# Antibody side chains against an actinomycete cupin

The target was a cupin domain protein from Actinomycetes. All structures and binding outcomes here were computational predictions, and none was measured.

Target sequence: MTSLATPSRGSTEVSAWTVAMEPGAAGPLHAMDREQLWVPLSGAITVTTDDGTRRIGPGRAAILPAGENRRIATSGTAPAEVLVCMANGGRATVADTGEVRPLHWAG

Starting antibody Fv: VH: QVQLVQSGAEVKKPGASVKVSCKASGYTSTDPAVHWVRQAPGQGLEWMGEIFLDDGDTNYNEKFNTRVTMTRDTSTSTVYMELSSLRSEDTAVYYCVLEIDTSTRRPLYYWGQGTTVTVSS VL: DIQLTQSPSFLSASVGDRVTITCSASTSVDQVEWYQQKPGKAPKLLIYTTSKLESGVPSRFSGSGSGTEFTLTISSLQPEDFATYYCHQPQFDPYTFGQGTKLEIK

Folding the sequences together gives this model.
Amino acid sequence: MTSLATPSRGSTEVSAWTVAMEPGAAGPLHAMDREQLWVPLSGAITVTTDDGTRRIGPGRAAILPAGENRRIATSGTAPAEVLVCMANGGRATVADTGEVRPLHWAG
Amino acid sequence: QVQLVQSGAEVKKPGASVKVSCKASGYTSTDPAVHWVRQAPGQGLEWMGEIFLDDGDTNYNEKFNTRVTMTRDTSTSTVYMELSSLRSEDTAVYYCVLEIDTSTRRPLYYWGQGTTVTVSS
Amino acid sequence: DIQLTQSPSFLSASVGDRVTITCSASTSVDQVEWYQQKPGKAPKLLIYTTSKLESGVPSRFSGSGSGTEFTLTISSLQPEDFATYYCHQPQFDPYTFGQGTKLEIK
């Protein structure tokens, strides 16, 4: 995680950071209490929700509503670098444990 | 109305190459992709890879990575899958599968009619 | 690669029977799809996201499961349901299919 715009850097409403994902990587199944945009800058990801799984490549965005469980995985053999945008103060709930966590890189 | 039309059946010798075409029409999508899936006689389905139609980027199943090439021609709305160094176990029906995104975030899939490729000496 | 293993590989049943086909994944997946294929035809999607019916699919088809174990159920078998059924995981590259379950009329 690499912070780009956060409250500590002077943002007032929106946080933005990048995620680097290796080939074959997959994140946890989780939900956020804020809407997120996931925008690949390079490489591609799959986004799995209750609506299905779809691939998102560079120049496209996944719009992930608050409260919806999702899993993000790298698609293909190249690593993915993804810009993530969210309203300030969002927290994640990990689906299999129920753990609620803040996003330290977004603060 | 979405339509996918594939090229006709092919008979090839071992060591040759085959190039199957798939013309896709009647759709609107912001990020369309075409997958290729094959099915050997009496066998199950095997995903070979995909091509993304807006930029031509490809993602191949590693099993085929050294032998498969997927390309597109935007002027004719046609996608190609070429498989080289053919072996008898490459005998199969080859399907193109159009994936389109929708405003509901659910992808939709449309299958071509299939192209039979027979590899025999 | 995530291997999907279907059980049974072959099933003989009568019209009106309840039929269940299982799909076991070698590693946990969040969802599977189920396809029906008749001889000489391309596969047709029946179930997406484990349990949701594709448009136009009769309500006698249902899907369930999570983790590594998934099922397709036909509640009252009809003559047109004799086909081969495949589970599919669309989530983790390479995207894999089960080996298939051939359902024949008894």

Numbering runs sequentially along each chain. In the starting model, the heavy chain faced target Arg54, Arg55 and Arg60, while its Arg105 reached target Asp51 and Glu68. The light chain covered the target's Thr46–Thr53 hairpin, Arg71, Ala73 and the Ser75–Gly76 loop. Each mutant was compared with its parent, the best design so far.

## 1. Light-chain K52N and P90T

Light-chain Lys52 bonded to the backbone of target Asp50 and formed a salt bridge with Asp51. Light-chain Pro90 rested on target Thr53.

The mutant scored far below the parent and had no reliable pose. Losing the lysine's reach or the proline's rigidity could have been responsible.

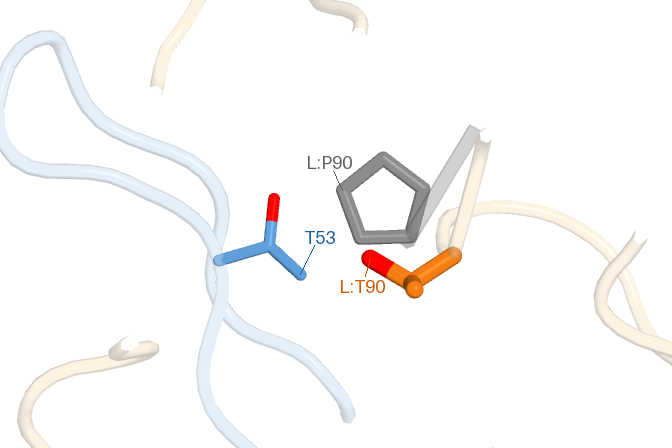
Light-chain P90T overlaid on the parent's pose near target Thr53, with the old side chain gray, the new one orange and target residues blue. Only one of the repeated predictions is pictured each time, with dashes for its possible hydrogen bonds; the text goes by what most predictions agree on, which may be fewer bonds.

## 2. Heavy-chain P107K and light-chain F92M

Heavy-chain Pro107 lay against target Arg54, and light-chain Phe92 against target Arg71 and Ala73.

The predicted effect was strongly negative, with no dependable placement. Lysine may have been repelled by the arginine, while methionine gave up a flat packing surface.

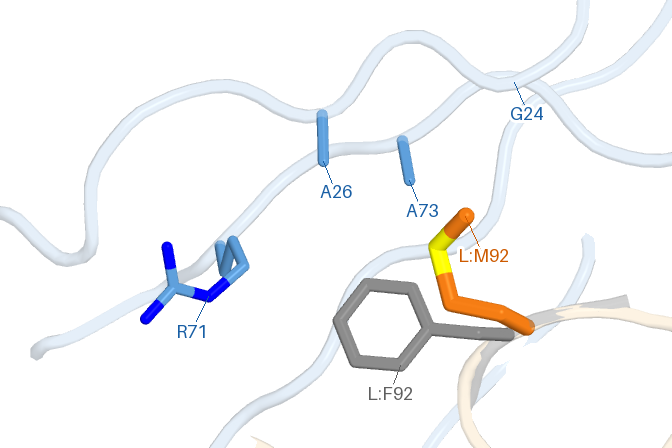
Light-chain F92M with target Ala26, Arg71 and Ala73.

## 3. Heavy-chain P107R and light-chain F92D

These replacements again removed the proline on target Arg54 and the ring on target Arg71 and Ala73.

This mutant also scored far below the parent, its pose unresolved. Both pairs put positive charge near target Arg54 and removed an aromatic ring, so those explanations could not be separated.

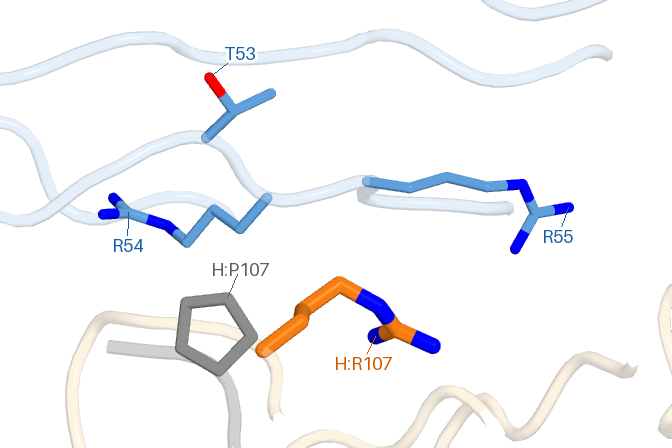
Heavy-chain P107R with target Thr53, Arg54 and Arg55.

## 4. Heavy-chain D101I and light-chain P90R

Heavy-chain Asp101, in CDR-H3, had no stable target contact. Light-chain Pro90 sat on target Thr53.

The mutant scored above the parent and replaced it. Ile101 packed against target Arg54, whose side chain offers a nonpolar stem, while Arg90 only grazed Thr53. The new packing plausibly helped, although neither replacement was tested alone. Heavy-chain Asn59 also met target Arg55, and light-chain Asp93 bonded to target Ser75. Light-chain Gln31 lost its bonds to target Thr53, and light-chain Lys52 its salt bridge, so these appeared dispensable.

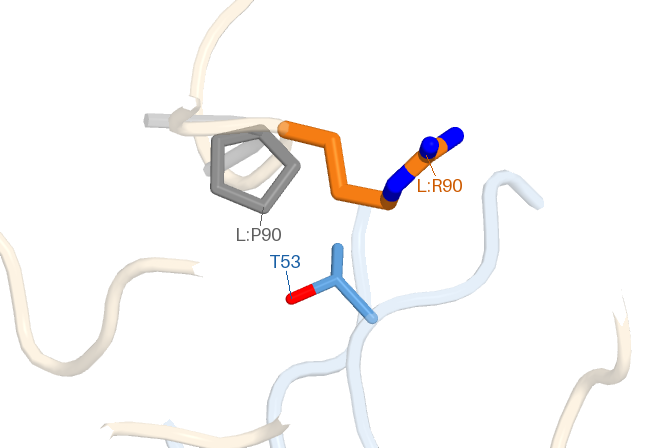
Light-chain P90R beside target Thr53.

## 5. Light-chain D30Y and Y95M

Light-chain Asp30, in CDR-L1, packed and paired with target Arg71. Light-chain Tyr95 only skimmed target Thr46 and Arg55 in this parent.

The score fell far below the parent's. Tyr30 instead packed on target Leu29 and Thr48 and bonded to Asp50, while Met95 made no lasting contact. Heavy-chain Arg105 also lost its salt bridge to target Glu68. The tyrosine's new contacts probably could not make up for the lost charge pairs.

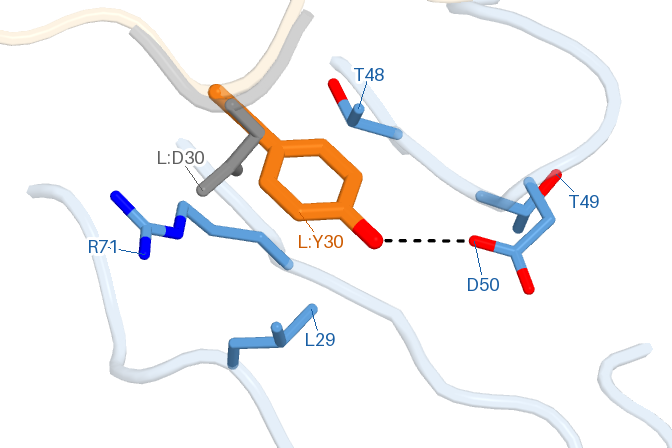
Light-chain D30Y with target Leu29, Thr48, Asp50 and Arg71.

## 6. Heavy-chain E50L and F52Y

In CDR-H2, Glu50 brushed target Arg55 and Phe52 packed against it.

The predicted effect was negative. Leu50 remained marginal, while Tyr52 bonded to the backbone of target Arg55 and leaned on Arg60. Heavy-chain Arg105 lost a backbone bond to target Ile63. That loss, or removing an acid near the target's arginines, may have outweighed the gains.

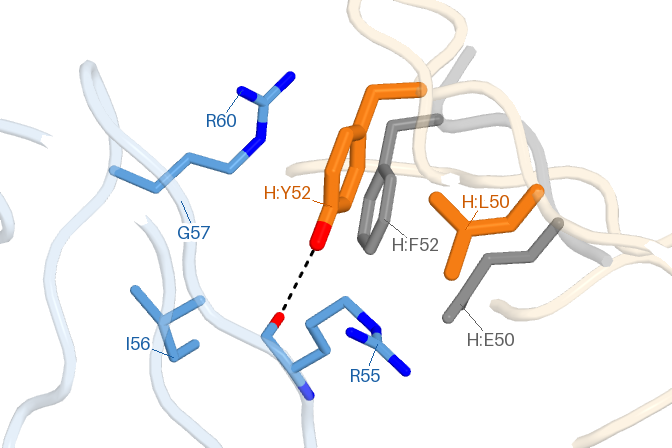
Heavy-chain F52Y and E50L with target Arg55, Ile56 and Arg60.

## 7. Heavy-chain E50K and light-chain D93G

Heavy-chain Glu50 lay at the edge of target Arg55. Light-chain Asp93 hydrogen-bonded to target Ser75 and the Gly76 backbone.

The mutant scored far below the parent, and no convincing pose emerged. Lysine could have repelled Arg55, and glycine had no side chain to hold the target loop.

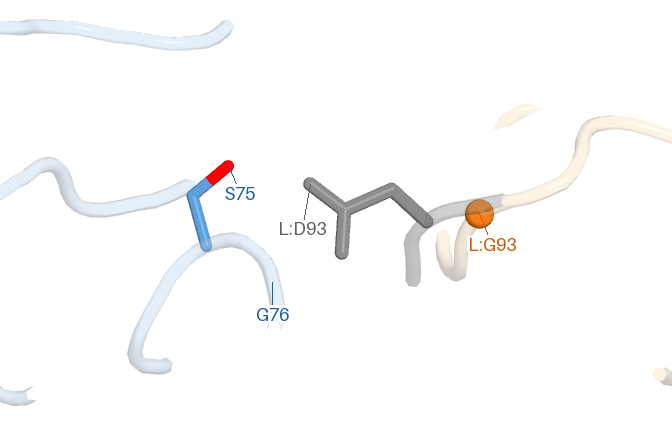
Light-chain D93G with target Ser75 and Gly76.

## 8. Light-chain D30S and K52V

Light-chain Asp30 paired with target Arg71, and light-chain Lys52 still reached the backbone of target Asp50.

A large negative effect was predicted, with the placement uncertain. Serine lacks the charge and valine the side-chain hydrogen-bond donor. Each position had now featured in two steep declines, suggesting that both mattered, though neither was isolated.

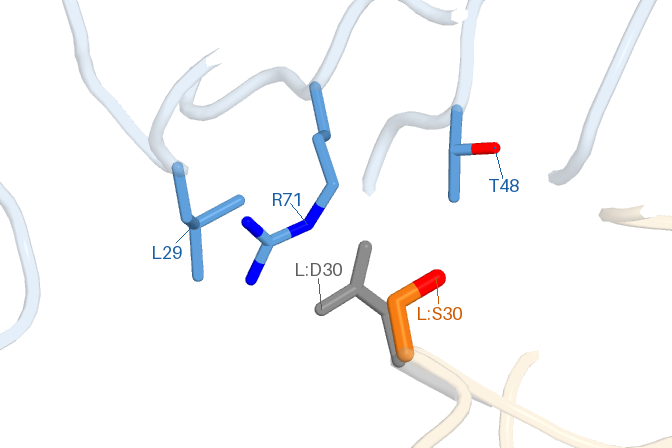
Light-chain D30S overlaid on the parent's pose near target Leu29, Thr48 and Arg71.

## 9. Heavy-chain D31E and F52D

Heavy-chain Asp31 formed salt bridges with target Arg54 and Arg60. Heavy-chain Phe52 packed on target Arg55.

Scoring above the parent, this mutant became the new one. Glu31 packed on target Arg60 without the earlier salt bridges, and Asp52 now paired with that arginine. An extra acid probably suited this basic patch better than a ring, though the two replacements shared the credit.

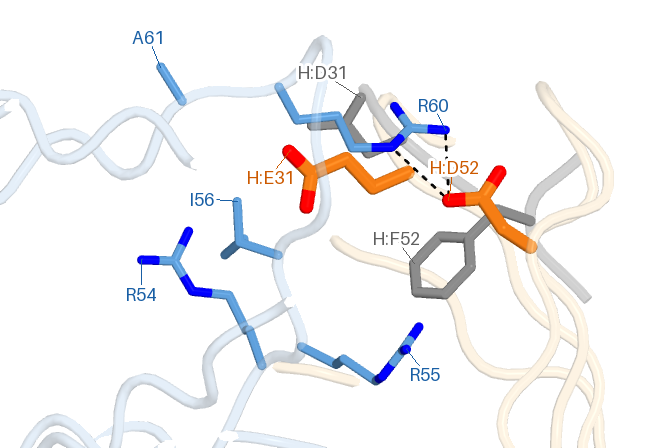
Heavy-chain D31E and F52D with target Arg54, Arg55 and Arg60.

## 10. Light-chain Q91L and Y95R

Light-chain Gln91 packed on target Thr48 and bonded through its backbone to Thr46. Light-chain Tyr95 lay loosely beside target Thr46 and Arg55.

The mutant came in below the parent. Leu91 kept the backbone bond but exchanged target Thr48 for Arg71, and Arg95 stayed peripheral. Leaving Thr48, or adding positive charge near Arg55, may have been the cost.

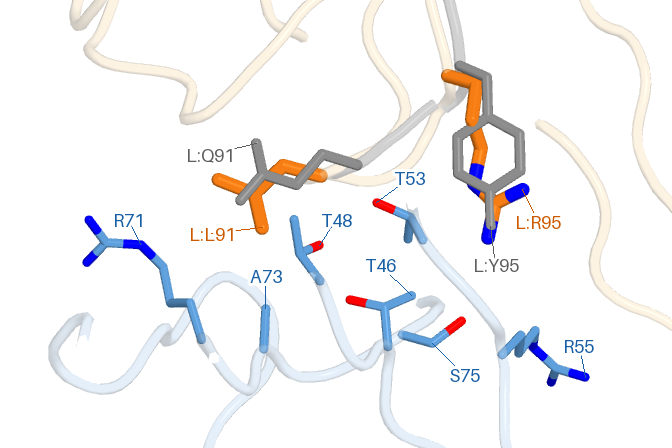
Light-chain Q91L and Y95R with target Thr46, Thr48, Arg55 and Arg71.

## 11. Heavy-chain D57N and light-chain F92Y

Heavy-chain Asp57 made a salt bridge with target Arg55, and light-chain Phe92 covered target Ala73.

The score was about level with the parent's, and the parent was kept. Asn57 hydrogen-bonded to Arg55 and Tyr92 still covered Ala73. A neutral polar partner apparently sufficed for this arginine.

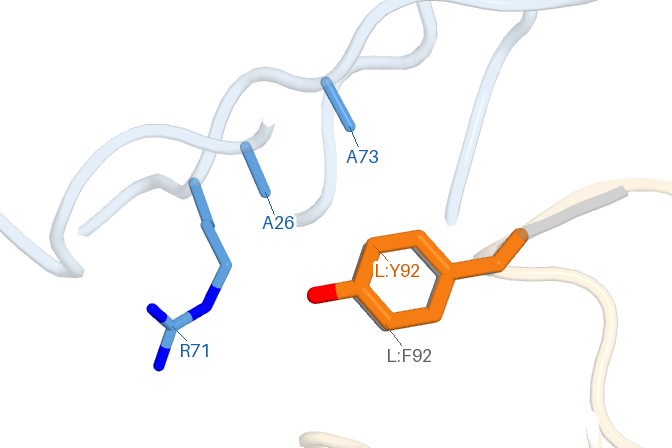
Light-chain F92Y with target Ala26, Arg71 and Ala73.

## 12. Light-chain Q31I and F92Y

Light-chain Gln31 packed on target Thr48 and bonded to the backbone of target Thr49. Light-chain Phe92 rested on target Ala73.

The predicted effect was neutral, so the parent stayed. Ile31 packed on target Thr48 and Gly52, Tyr92 kept its contact, and heavy-chain Arg105 paired with target Asp51. These gains may have offset the lost hydrogen bond.

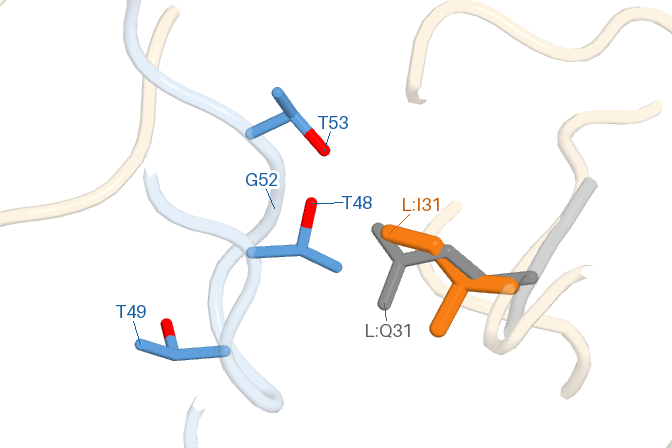
Light-chain Q31I with target Thr48, Thr49 and Gly52.

## 13. Light-chain F92N and D93N

In CDR-L3, Phe92 touched target Ala73, and Asp93 held target Ser75 and Gly76.

This pair scored below the parent. Neither asparagine kept a stable contact, and neighboring light-chain Gln91 lost target Thr46 and Thr48. The loop seemed to depend on the ring, the carboxylate or both.

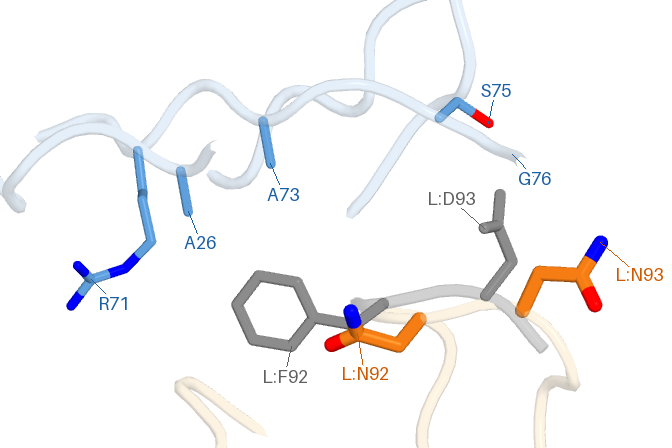
Light-chain D93N and F92N with target Ala73, Ser75 and Gly76.

## 14. Heavy-chain Y109N and light-chain Y95P

Both tyrosines were peripheral: heavy-chain Tyr109 grazed target Thr53, and light-chain Tyr95 grazed target Thr46 and Arg55.

The score hardly moved, and the parent remained. Neither new residue engaged the target. This suggested that simply losing Tyr95 did not explain the declines in mutants 5 and 10.

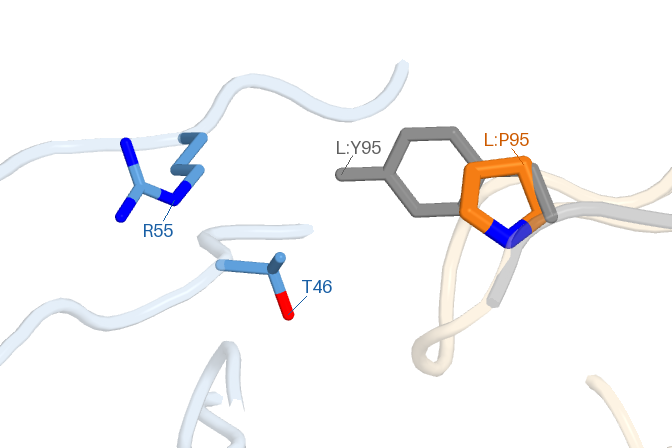
Light-chain Y95P with target Thr46 and Arg55.

## 15. Heavy-chain T30V and R105K

Heavy-chain Thr30 brushed target Arg60. Heavy-chain Arg105 paired with target Glu68, packed on Pro65 and bonded to the Ile63 backbone, despite nearby Arg54.

The predicted effect was negligible, and neither replacement was kept. Val30 made no steady contact, Lys105 retained only the Glu68 salt bridge, and heavy-chain Asp55 paired with target Arg60. Positive charge may have been the main requirement at position 105.

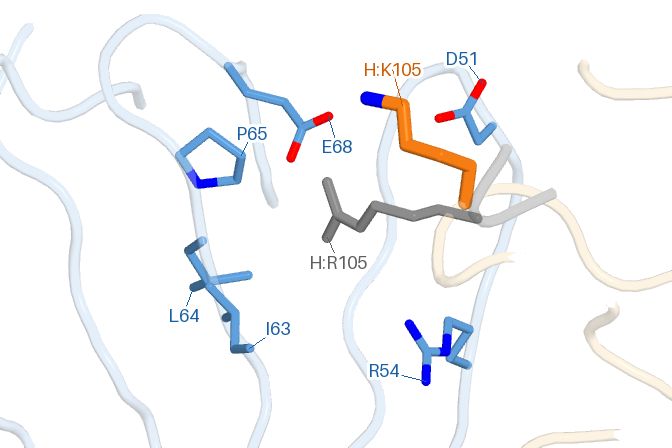
Heavy-chain R105K with target Arg54, Ile63, Pro65 and Glu68.

## What the predictions favored

The best design was mutant 9, carrying heavy-chain D31E, F52D and D101I and light-chain P90R. It scored far above the start, with moderate confidence in its predicted interface.

Final sequence: VH: QVQLVQSGAEVKKPGASVKVSCKASGYTSTEPAVHWVRQAPGQGLEWMGEIDLDDGDTNYNEKFNTRVTMTRDTSTSTVYMELSSLRSEDTAVYYCVLEIITSTRRPLYYWGQGTTVTVSS VL: DIQLTQSPSFLSASVGDRVTITCSASTSVDQVEWYQQKPGKAPKLLIYTTSKLESGVPSRFSGSGSGTEFTLTISSLQPEDFATYYCHQRQFDPYTFGQGTKLEIK

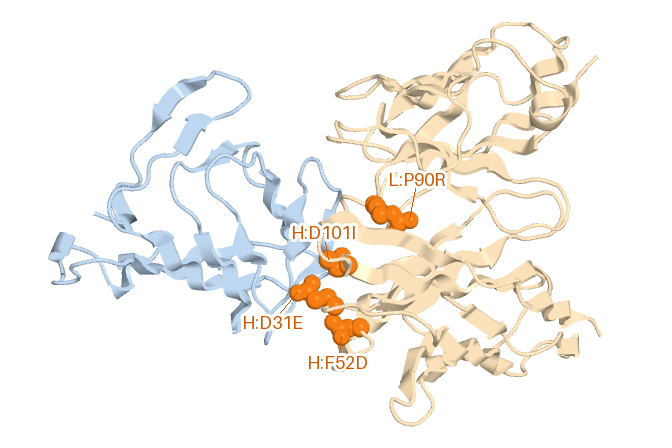
The final complex, with the target pale blue, the binder pale orange and side chains differing from the start as orange spheres.

On the heavy chain, the predictions favored acids at positions 31, 52 and 54 around target Arg60, and an acid or amide at 57 for target Arg55. They also favored nonpolar packing from 101 on target Arg54 and a basic residue at 105 for target Glu68.

On the light chain, they favored Asp30 for target Arg71, Lys52 for the target Asp50 backbone, and Gln91 along target Thr46 and Thr48. Position 92 suited an aromatic ring over target Ala73, and 93 an aspartate for the target's Ser75–Gly76 loop. Glutamine or isoleucine served at 31.

Because replacements came in pairs, these assignments remained inferences. The predictions argued against adding positive charge at heavy-chain 50 or 107, near the target's arginines, and against giving up light-chain Asp30, Lys52, Asp93 or the ring at 92.